Scientist: Which surface does this nanobody cover on its target, the phosphate ABC transporter substrate-binding protein from Chitinimonas?

Target: MHMLSLPLSLLLLSTTARAELVVVTSHESPISQLSRAQLAEVFSGRTRIVNGHAITPVEYENADRERFYQQVLGRSPSQMRTIWAKLLFTGDGQPPRVFGSYAEARSQLLADRGLITYIDSKQLGPGLKVIFP

Starting binder: QVQLVESGGGLVQPGGSLRLSCVDSRSIISLYVSNWYRQAPGKERELVAALDPEDFAAYADSVKGRFTISRDNAKNTVYLQMRDLKPEDTAVYYCNLRREGRLGEGPWGQGTQVTVSS

Structure prediction before any mutation:
């Protein structure tokens, strides 16, 4: 009886090759698990309320922005700038605030329960909880 | 009461440059979306540039690449740097501050005339 274990090894390789981006908020936040569709509305500025709670997306200077917007919204950075420019001009919204560092963004999340951001999962630390995926 | 005072308008030849200033007497520009509008004779007032409190800027297509909105919070001043001016840029330029979601919300300035002609 020959072994056909090759498919399992391929599945493991495909599932572990990439660093995961997660969306986080304060552990104290009433905001819980969000769908991809809800995140798209929040980060594009279409809504400021999800599941009855005020929600404000923020960012910080990082190398993952292009990958996050591609994975969550299917949009390039230039497409996102076009969306935000239209929102600003129509008065319907504005882009997320960008803090200078992860440390600054984390401090803000801990101080304001309505804030969410994305991080590399390797940066997850005390006081934050994952709300996507 | 809030007063916005525009200045820096004038007569300039095509291809020239001007910088408009808008001084905010109540020091609220850091909290509001700053806007420049213009109104040419016989036309409706149109939004030309907007700057949010975090310095994200957006422009009308007709001025994109030629105009730059900025601010100096320490001087309570919003600027519109205009380059490569064209006759169609001739208008009264108005400064405006608004909260998010409220286009056309005051306060407004009295306007400054920009005239581009040879």
């Amino acid at each position: 009886m020959h072994m056909l274990s090759l498919p399992l090894s391929l599945l493991l390789l495909s599932t572990t090759a990439r660093a995961e981006l997660v969306v986080v908020t304060s552990h104290e936040s009433p905001i819980s698990q969000l769908s991809r569709a809800q995140l798209a509305e929040v980060f594009s500025g279409r809504t400021r309320i999800v599941n009855g709670h005020a929600i404000t997306p923020v960012e910080y200077e990082n190398a993952d922005r292009e990958r996050f917007y591609q994975q969550v919204l299917g949009r390039s950075p230039s497409q996102m700038r076009t969306i935000w420019a239209k929102l600003l001009f129509t008065g319907d919204g504005q882009p997320p605030r960008v803090f200078g560092s992860y440390a600054e963004a984390r401090s803000q999340l801990l101080a304001d329960r309505g804030l969410i951001t994305y991080i590399d999962s390797k940066q997850l630390g005390p006081g934050l909880k994952v709300i996507f995926p | 009461q809030v007063q916005l005072v525009e200045s820096g308008g004038g007569l300039v030849q095509p291809g020239g440059s001007l910088r408009l200033s808008c001084v905010d007497s109540r020091s609220i520009i850091s909290l509001y979306v700053s806007n420049w509008y213009r109104q040419a004779p016989g036309k409706e007032r149109e939004l030309v540039a907007a700057l949010d409190p975090e310095d994200f800027a957006a422009y009308a297509d007709s001025v994109k690449g030629r105009f730059t909105i900025s601010r100096d919070n320490a001087k309570n001043t919003v600027y519109l740097q205009m380059r490569d001016l064209k006759p169609e840029d001739t208008a009264v330029y108005y400064c405006n501050l608004r909260r998010e979601g409220r286009l056309g919300e005051g306060p407004w300035g009295q306007g400054t005339q920009v005239t581009v002609s040879s």

Colleague: A helical stretch around target Leu88 and Phe89, and the neighbouring loops. Every structure and binding effect here is computed rather than measured. Residues are numbered sequentially, without an antibody scheme.

Scientist: Each trial is compared with the baseline, the best design so far. Is it true that p.Glu54Phe, in CDR2, weakens predicted binding?

Colleague: No, it strengthens it, and joins the baseline. Binder Glu54 forms a salt bridge with target Arg97. Phenylalanine gives that up but still lies against the arginine, perhaps because a flat ring suits its flat, charged tip.

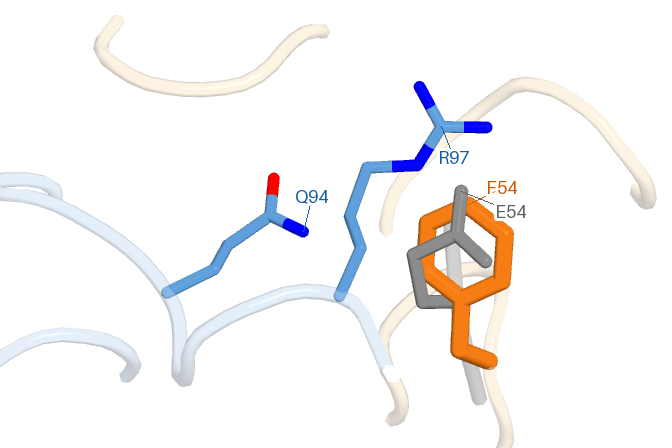
The p.Glu54Phe site, with the old side chain gray, the new one orange, and target Gln94 and Arg97 blue. Throughout, dashed lines are the polar contacts of just the one model drawn; some don't hold up in repeat predictions, and the text doesn't count them.

Scientist: Could p.Asp52His, also in CDR2, tighten the predicted hold?

Colleague: No, it loosens. Aspartate only grazes target Leu88, Gln94 and Pro95, while the bulkier histidine presses on Trp84 and Pro95. The binder shifts and its CDR1 reaches target Glu61, apparently too little compensation for lost packing on target Ala85, Phe89 and Arg97.

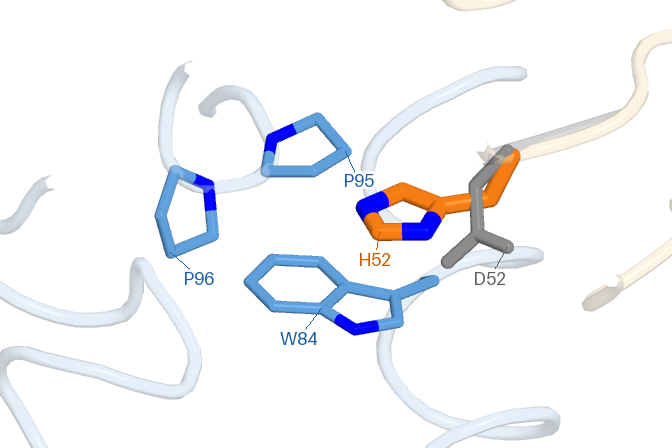
The p.Asp52His site near target Trp84, Pro95 and Pro96, with the old binder laid onto the new pose.

Scientist: Would the binder fare better or worse after p.Phe54Leu/p.Leu103Thr?

Colleague: Far worse, in prediction. The baseline's ring meets target Arg97, and its CDR3 leucine meets target Thr90. The variant has no reliable placement, so I cannot apportion the blame.

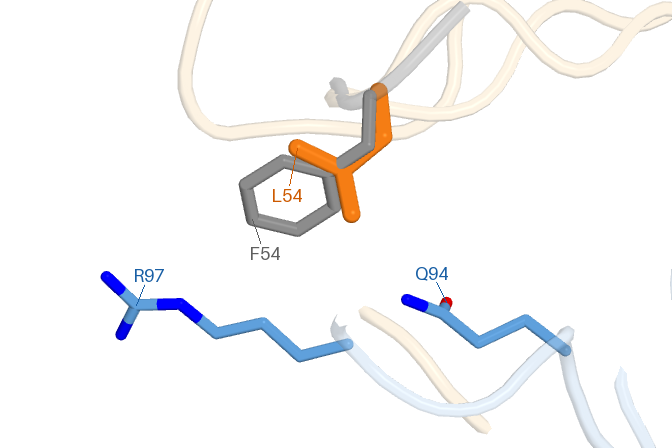
The p.Phe54Leu site with target Gln94 and Arg97.

Scientist: Is p.Phe56Leu, in CDR2, tolerated without loss of affinity?

Colleague: No, predicted affinity falls sharply. Binder Phe56 nestles among target Arg81, Trp84, Ala85, Leu88 and Pro95. With leucine the complex is uncertain, suggesting that this patch needs more than just a hydrophobic side chain.

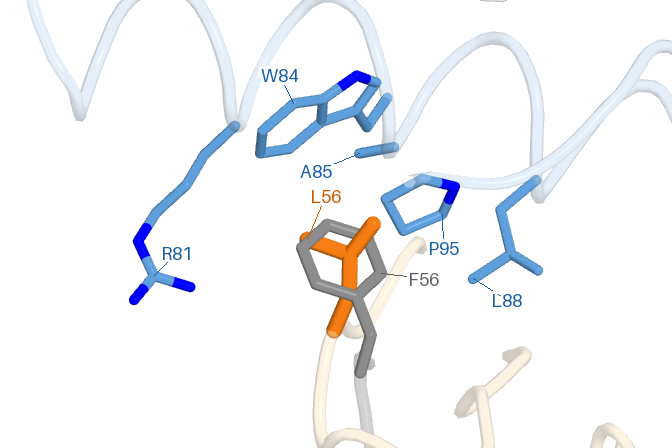
The p.Phe56Leu site with target Arg81, Trp84, Ala85, Leu88 and Pro95.

Scientist: With p.Phe54Tyr/p.Tyr59Phe, would you expect a stronger or weaker binder?

Colleague: Neither, I expect a comparable one, so the baseline stays. Either ring at 54 rests on target Arg97, and either ring at 59, in CDR2, just brushes target Phe89. The hydroxyls seem incidental.

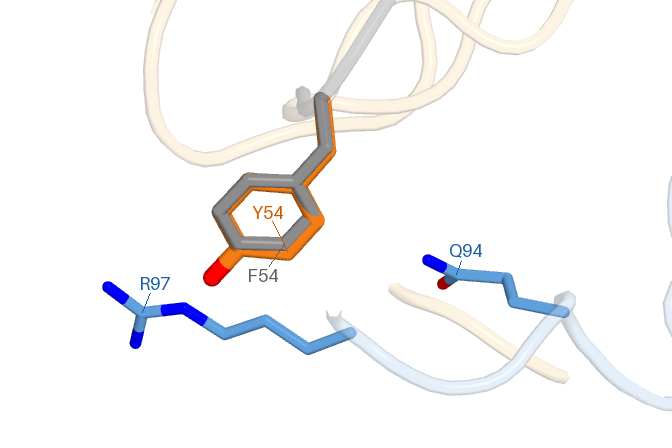
The p.Phe54Tyr site with target Gln94 and Arg97.

Scientist: Does p.Pro53Tyr, in CDR2, leave predicted binding unchanged?

Colleague: No, it drops steeply. Proline hardly reaches target Gln94, and the tyrosine variant finds no dependable pose. That faint contact doesn't explain the loss, though a large ring may not fit here.

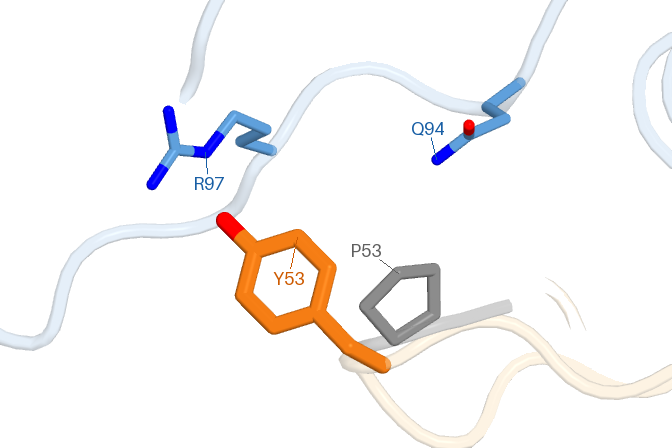
The p.Pro53Tyr variant laid onto the earlier pose, near target Gln94 and Arg97.

Scientist: Am I right that p.Asp52Thr/p.Phe54Arg is predicted to bind more poorly than the baseline?

Colleague: Yes. Threonine settles against target Leu88, where aspartate is peripheral. Position 54 leaves target Arg97 for Val98, packing there and hydrogen-bonding to its backbone. Binder Leu103 gains target Gly91, while binder Ala50 loses target Phe89. Repulsion between the arginines may contribute, but neither replacement is isolated.

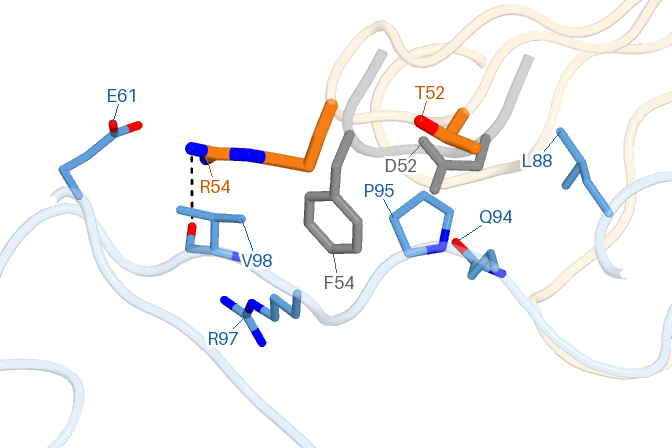
The p.Asp52Thr/p.Phe54Arg sites with target Leu88, Arg97 and Val98.

Scientist: Could p.Gly101Arg, in CDR3, give a tighter hold?

Colleague: Yes, the modelled hold tightens, and this becomes the baseline. Glycine only skims target Gly91. Arginine lies against target Asp92 and hydrogen-bonds to the backbones of Gly45 and Asp92. Reaching both loops probably outweighs binder Ala50 slipping off target Phe89.

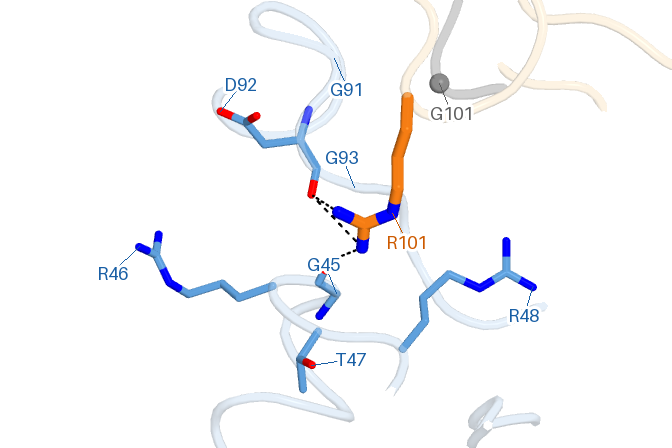
The p.Gly101Arg site with target Gly45, Arg48, Gly91 and Asp92.

Scientist: Would binding be better or worse after p.Pro53Ser/p.Phe54Tyr?

Colleague: Predicted binding is similar, so neither replacement is kept. Serine, like proline, scarcely touches target Gln94, and tyrosine preserves the ring on target Arg97. Small size may matter more at 53 than proline's rigidity.

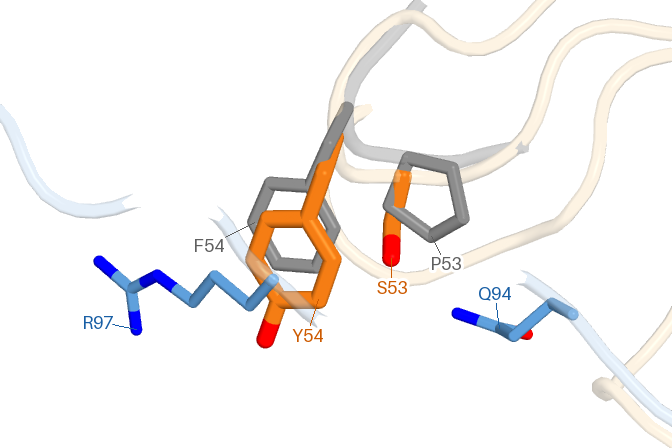
The p.Pro53Ser/p.Phe54Tyr sites with target Gln94 and Arg97.

Scientist: Is p.Asp52Asn/p.Phe54Trp tolerated without loss of affinity?

Colleague: Yes, predicted affinity even improves, and both enter the baseline. Asparagine keeps the contact aspartate now has with target Leu88 and adds a hydrogen bond to Gln94. Tryptophan extends beyond target Arg97 onto Gln94 and Pro96, hydrogen-bonding to the backbone at Pro95 and Pro96. Binder Glu100 gains target Gly93, while binder Arg101 stops packing on target Asp92. Both new side chains offer hydrogen-bond donors, which plausibly suits this loop, but I cannot divide the credit.

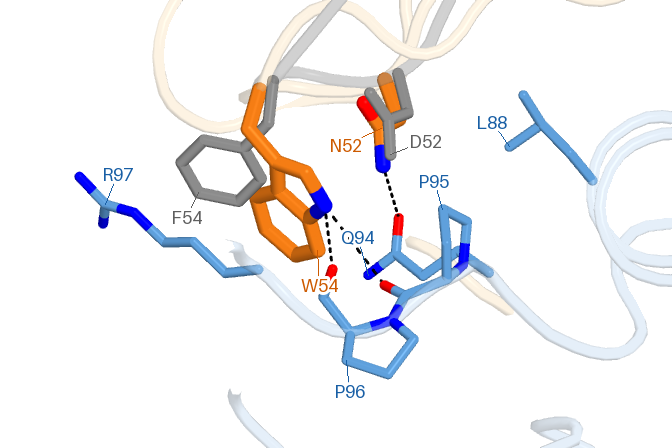
The p.Asp52Asn/p.Phe54Trp sites with target Leu88, Gln94, Pro95, Pro96 and Arg97.

Scientist: Would you call the p.Ala50Pro variant, altered in CDR2, stronger or weaker?

Colleague: Comparable in prediction, and not adopted. Both compact side chains sit against target Leu88 and Phe89, although with proline, binder Ala58 loses its contact with that phenylalanine.

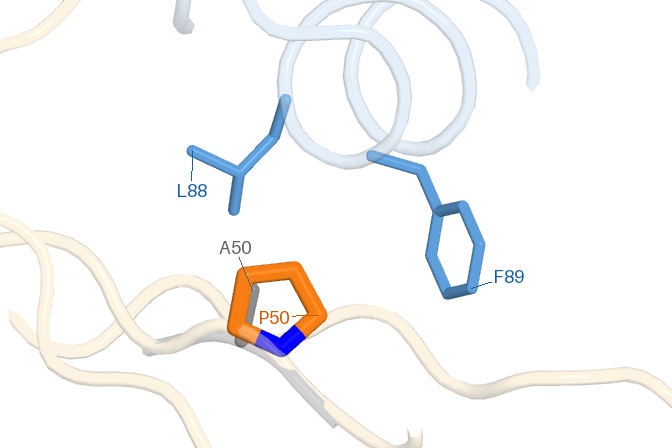
The p.Ala50Pro site with target Leu88 and Phe89.

Scientist: Does p.Phe56Ile leave binding unchanged?

Colleague: No, computed binding falls a long way. Isoleucine retains target Leu88 and Pro95 but loses Arg81, Trp84 and Ala85. Binder Trp54 also loses its hydrogen bonds to the target backbone, though binder Arg101 regains target Asp92. Like leucine, isoleucine seems unable to stand in for the broad ring.

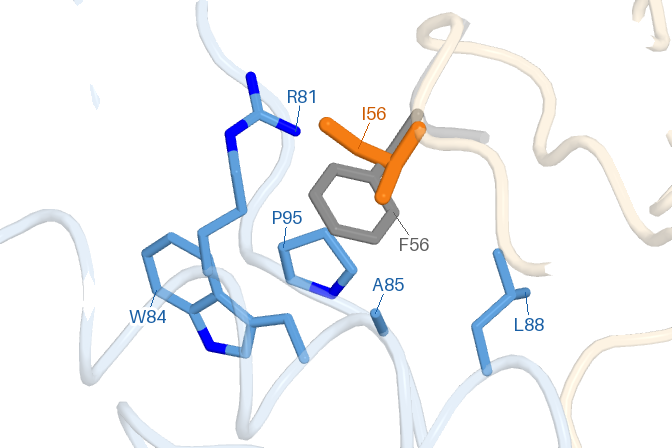
The p.Phe56Ile site with target Arg81, Trp84, Ala85, Leu88 and Pro95.

Scientist: Is it true that p.Trp54Tyr/p.Arg98His lowers predicted affinity?

Colleague: Yes. Tyrosine keeps only target Arg97, without tryptophan's backbone bonds. In CDR3, Arg98 hydrogen-bonds to the backbone of target Leu88, whereas the shorter histidine makes no lasting contact. Binder Asn52 also leaves that leucine, while binder Arg101 regains target Asp92. Either replacement could be responsible.

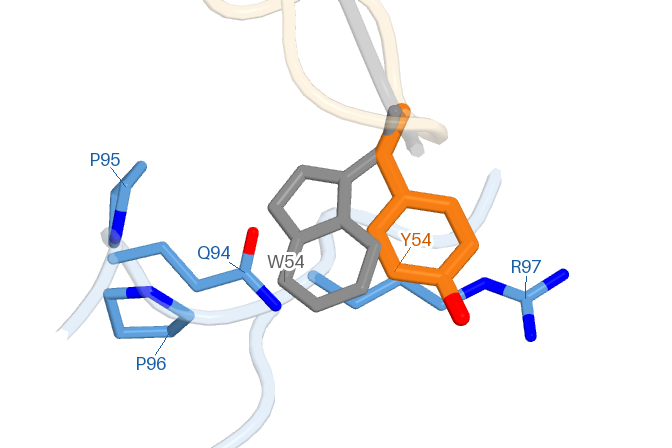
The p.Trp54Tyr site with target Gln94, Pro95, Pro96 and Arg97.

Scientist: Could p.Tyr59Met tighten the hold?

Colleague: No, the predicted hold stays similar and the baseline stands. Flexible methionine merely grazes target Phe89, as tyrosine does.

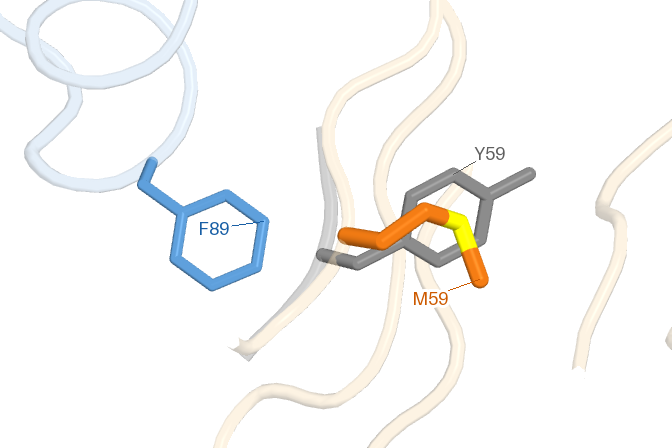
The p.Tyr59Met site with target Phe89.

Scientist: Would it bind better or worse after p.Tyr59Ala?

Colleague: Neither, the prediction is similar, so tyrosine stays. Even alanine keeps the glancing contact with target Phe89, suggesting this side chain contributes little.

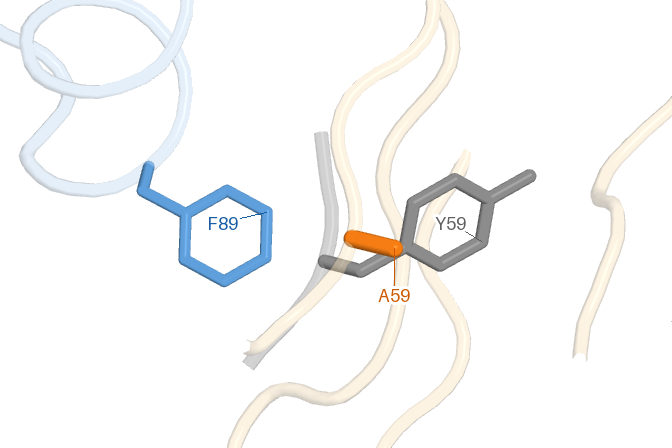
The p.Tyr59Ala site with target Phe89.

Scientist: Is p.Leu103Met tolerated?

Colleague: Yes, with predicted affinity about unchanged, so leucine stays. Both nonpolar side chains cover target Thr90 and Gly91.

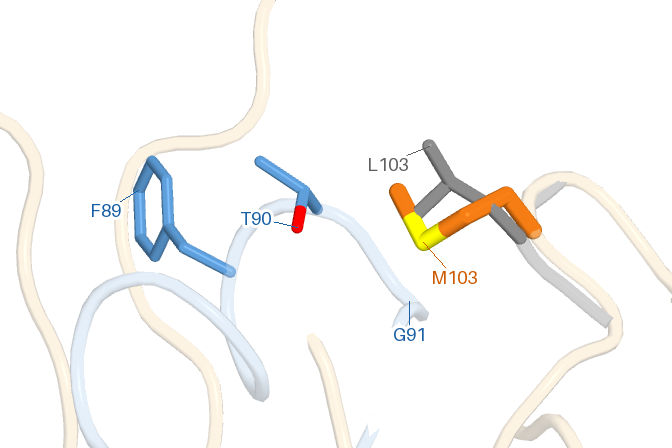
The p.Leu103Met site with target Phe89, Thr90 and Gly91.

Scientist: Would p.Phe56Tyr/p.Tyr59Trp make a stronger or weaker binder?

Colleague: Weaker, as modelled. Tyrosine hydrogen-bonds to the backbone of target Arg81 and keeps Trp84 and Pro95, but gives up packing on Arg81, Ala85 and Leu88. Tryptophan at 59 remains marginal to target Phe89. I suspect the hydroxyl at 56 displaces the ring, though that replacement is not tested alone.

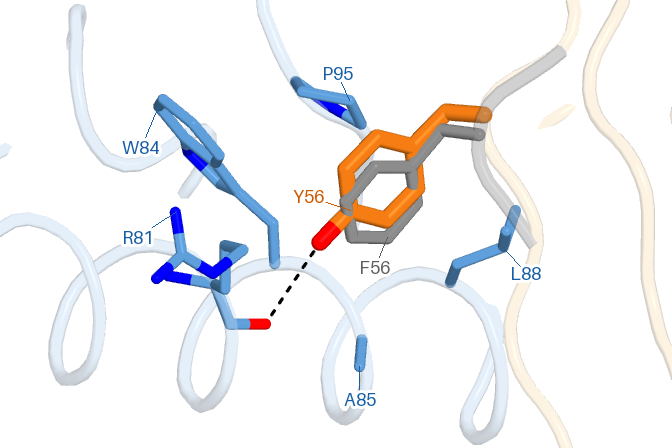
The p.Phe56Tyr site with target Arg81, Trp84, Ala85, Leu88 and Pro95.

Scientist: Does p.Leu103Arg leave binding unchanged?

Colleague: Yes, roughly, in prediction, and it is not kept. Arginine makes no steady contact where leucine covers target Thr90 and Gly91, so that packing looks dispensable.

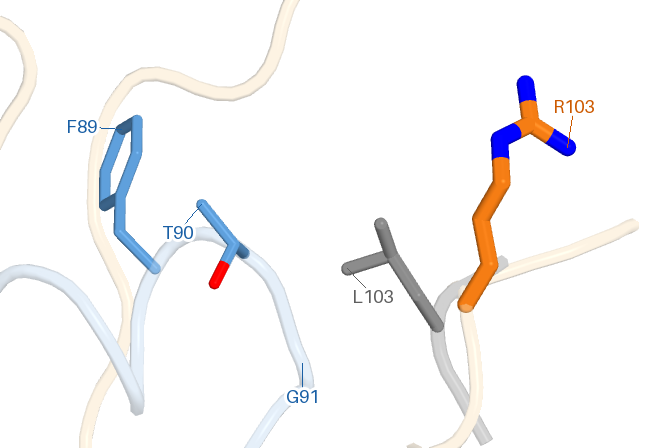
The p.Leu103Arg site with target Phe89, Thr90 and Gly91.

Scientist: Which design comes out best overall?

Colleague: The one carrying p.Asp52Asn/p.Glu54Trp/p.Gly101Arg. It has a confidently modelled interface and is predicted to bind far better than the starting nanobody.

Final binder: QVQLVESGGGLVQPGGSLRLSCVDSRSIISLYVSNWYRQAPGKERELVAALNPWDFAAYADSVKGRFTISRDNAKNTVYLQMRDLKPEDTAVYYCNLRRERRLGEGPWGQGTQVTVSS

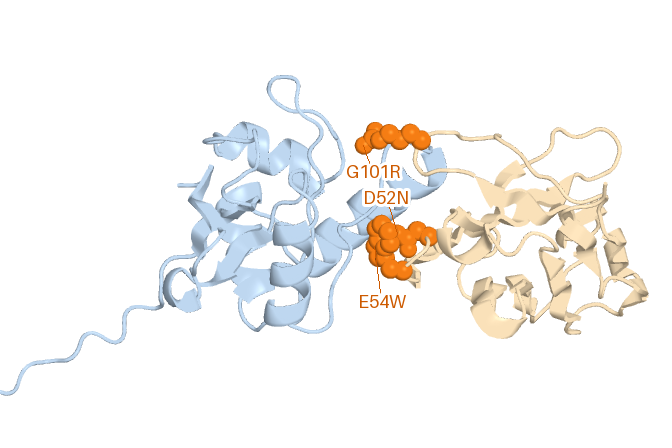
The whole final complex, with the target pale blue, the binder pale orange and side chains differing from the start as orange spheres.

Scientist: So what does this target want from a binder?

Colleague: The predictions favor phenylalanine at binder position 56, spanning the helix and target Pro95. They favor an aromatic ring at 54 against target Arg97, with tryptophan best when paired with Asn52. They also favor arginine at 101 reaching the target's loop backbones, despite lying near the like charge of target Arg48. Binder Val33, Leu47, Ala50, Ala58 and Ala60 provide nonpolar cover around target Leu88 and Phe89, and binder Arg98 bonds to the backbone there, though only Ala50 among these is varied alone.

Binder position 59 is permissive, and 103 accepts methionine or arginine. The predictions argue against leucine or isoleucine at 56, histidine at 52 and tyrosine at 53. Less certainly, since they appear only in pairs, they also discourage leucine or arginine at 54, tyrosine at 56 and histidine at 98.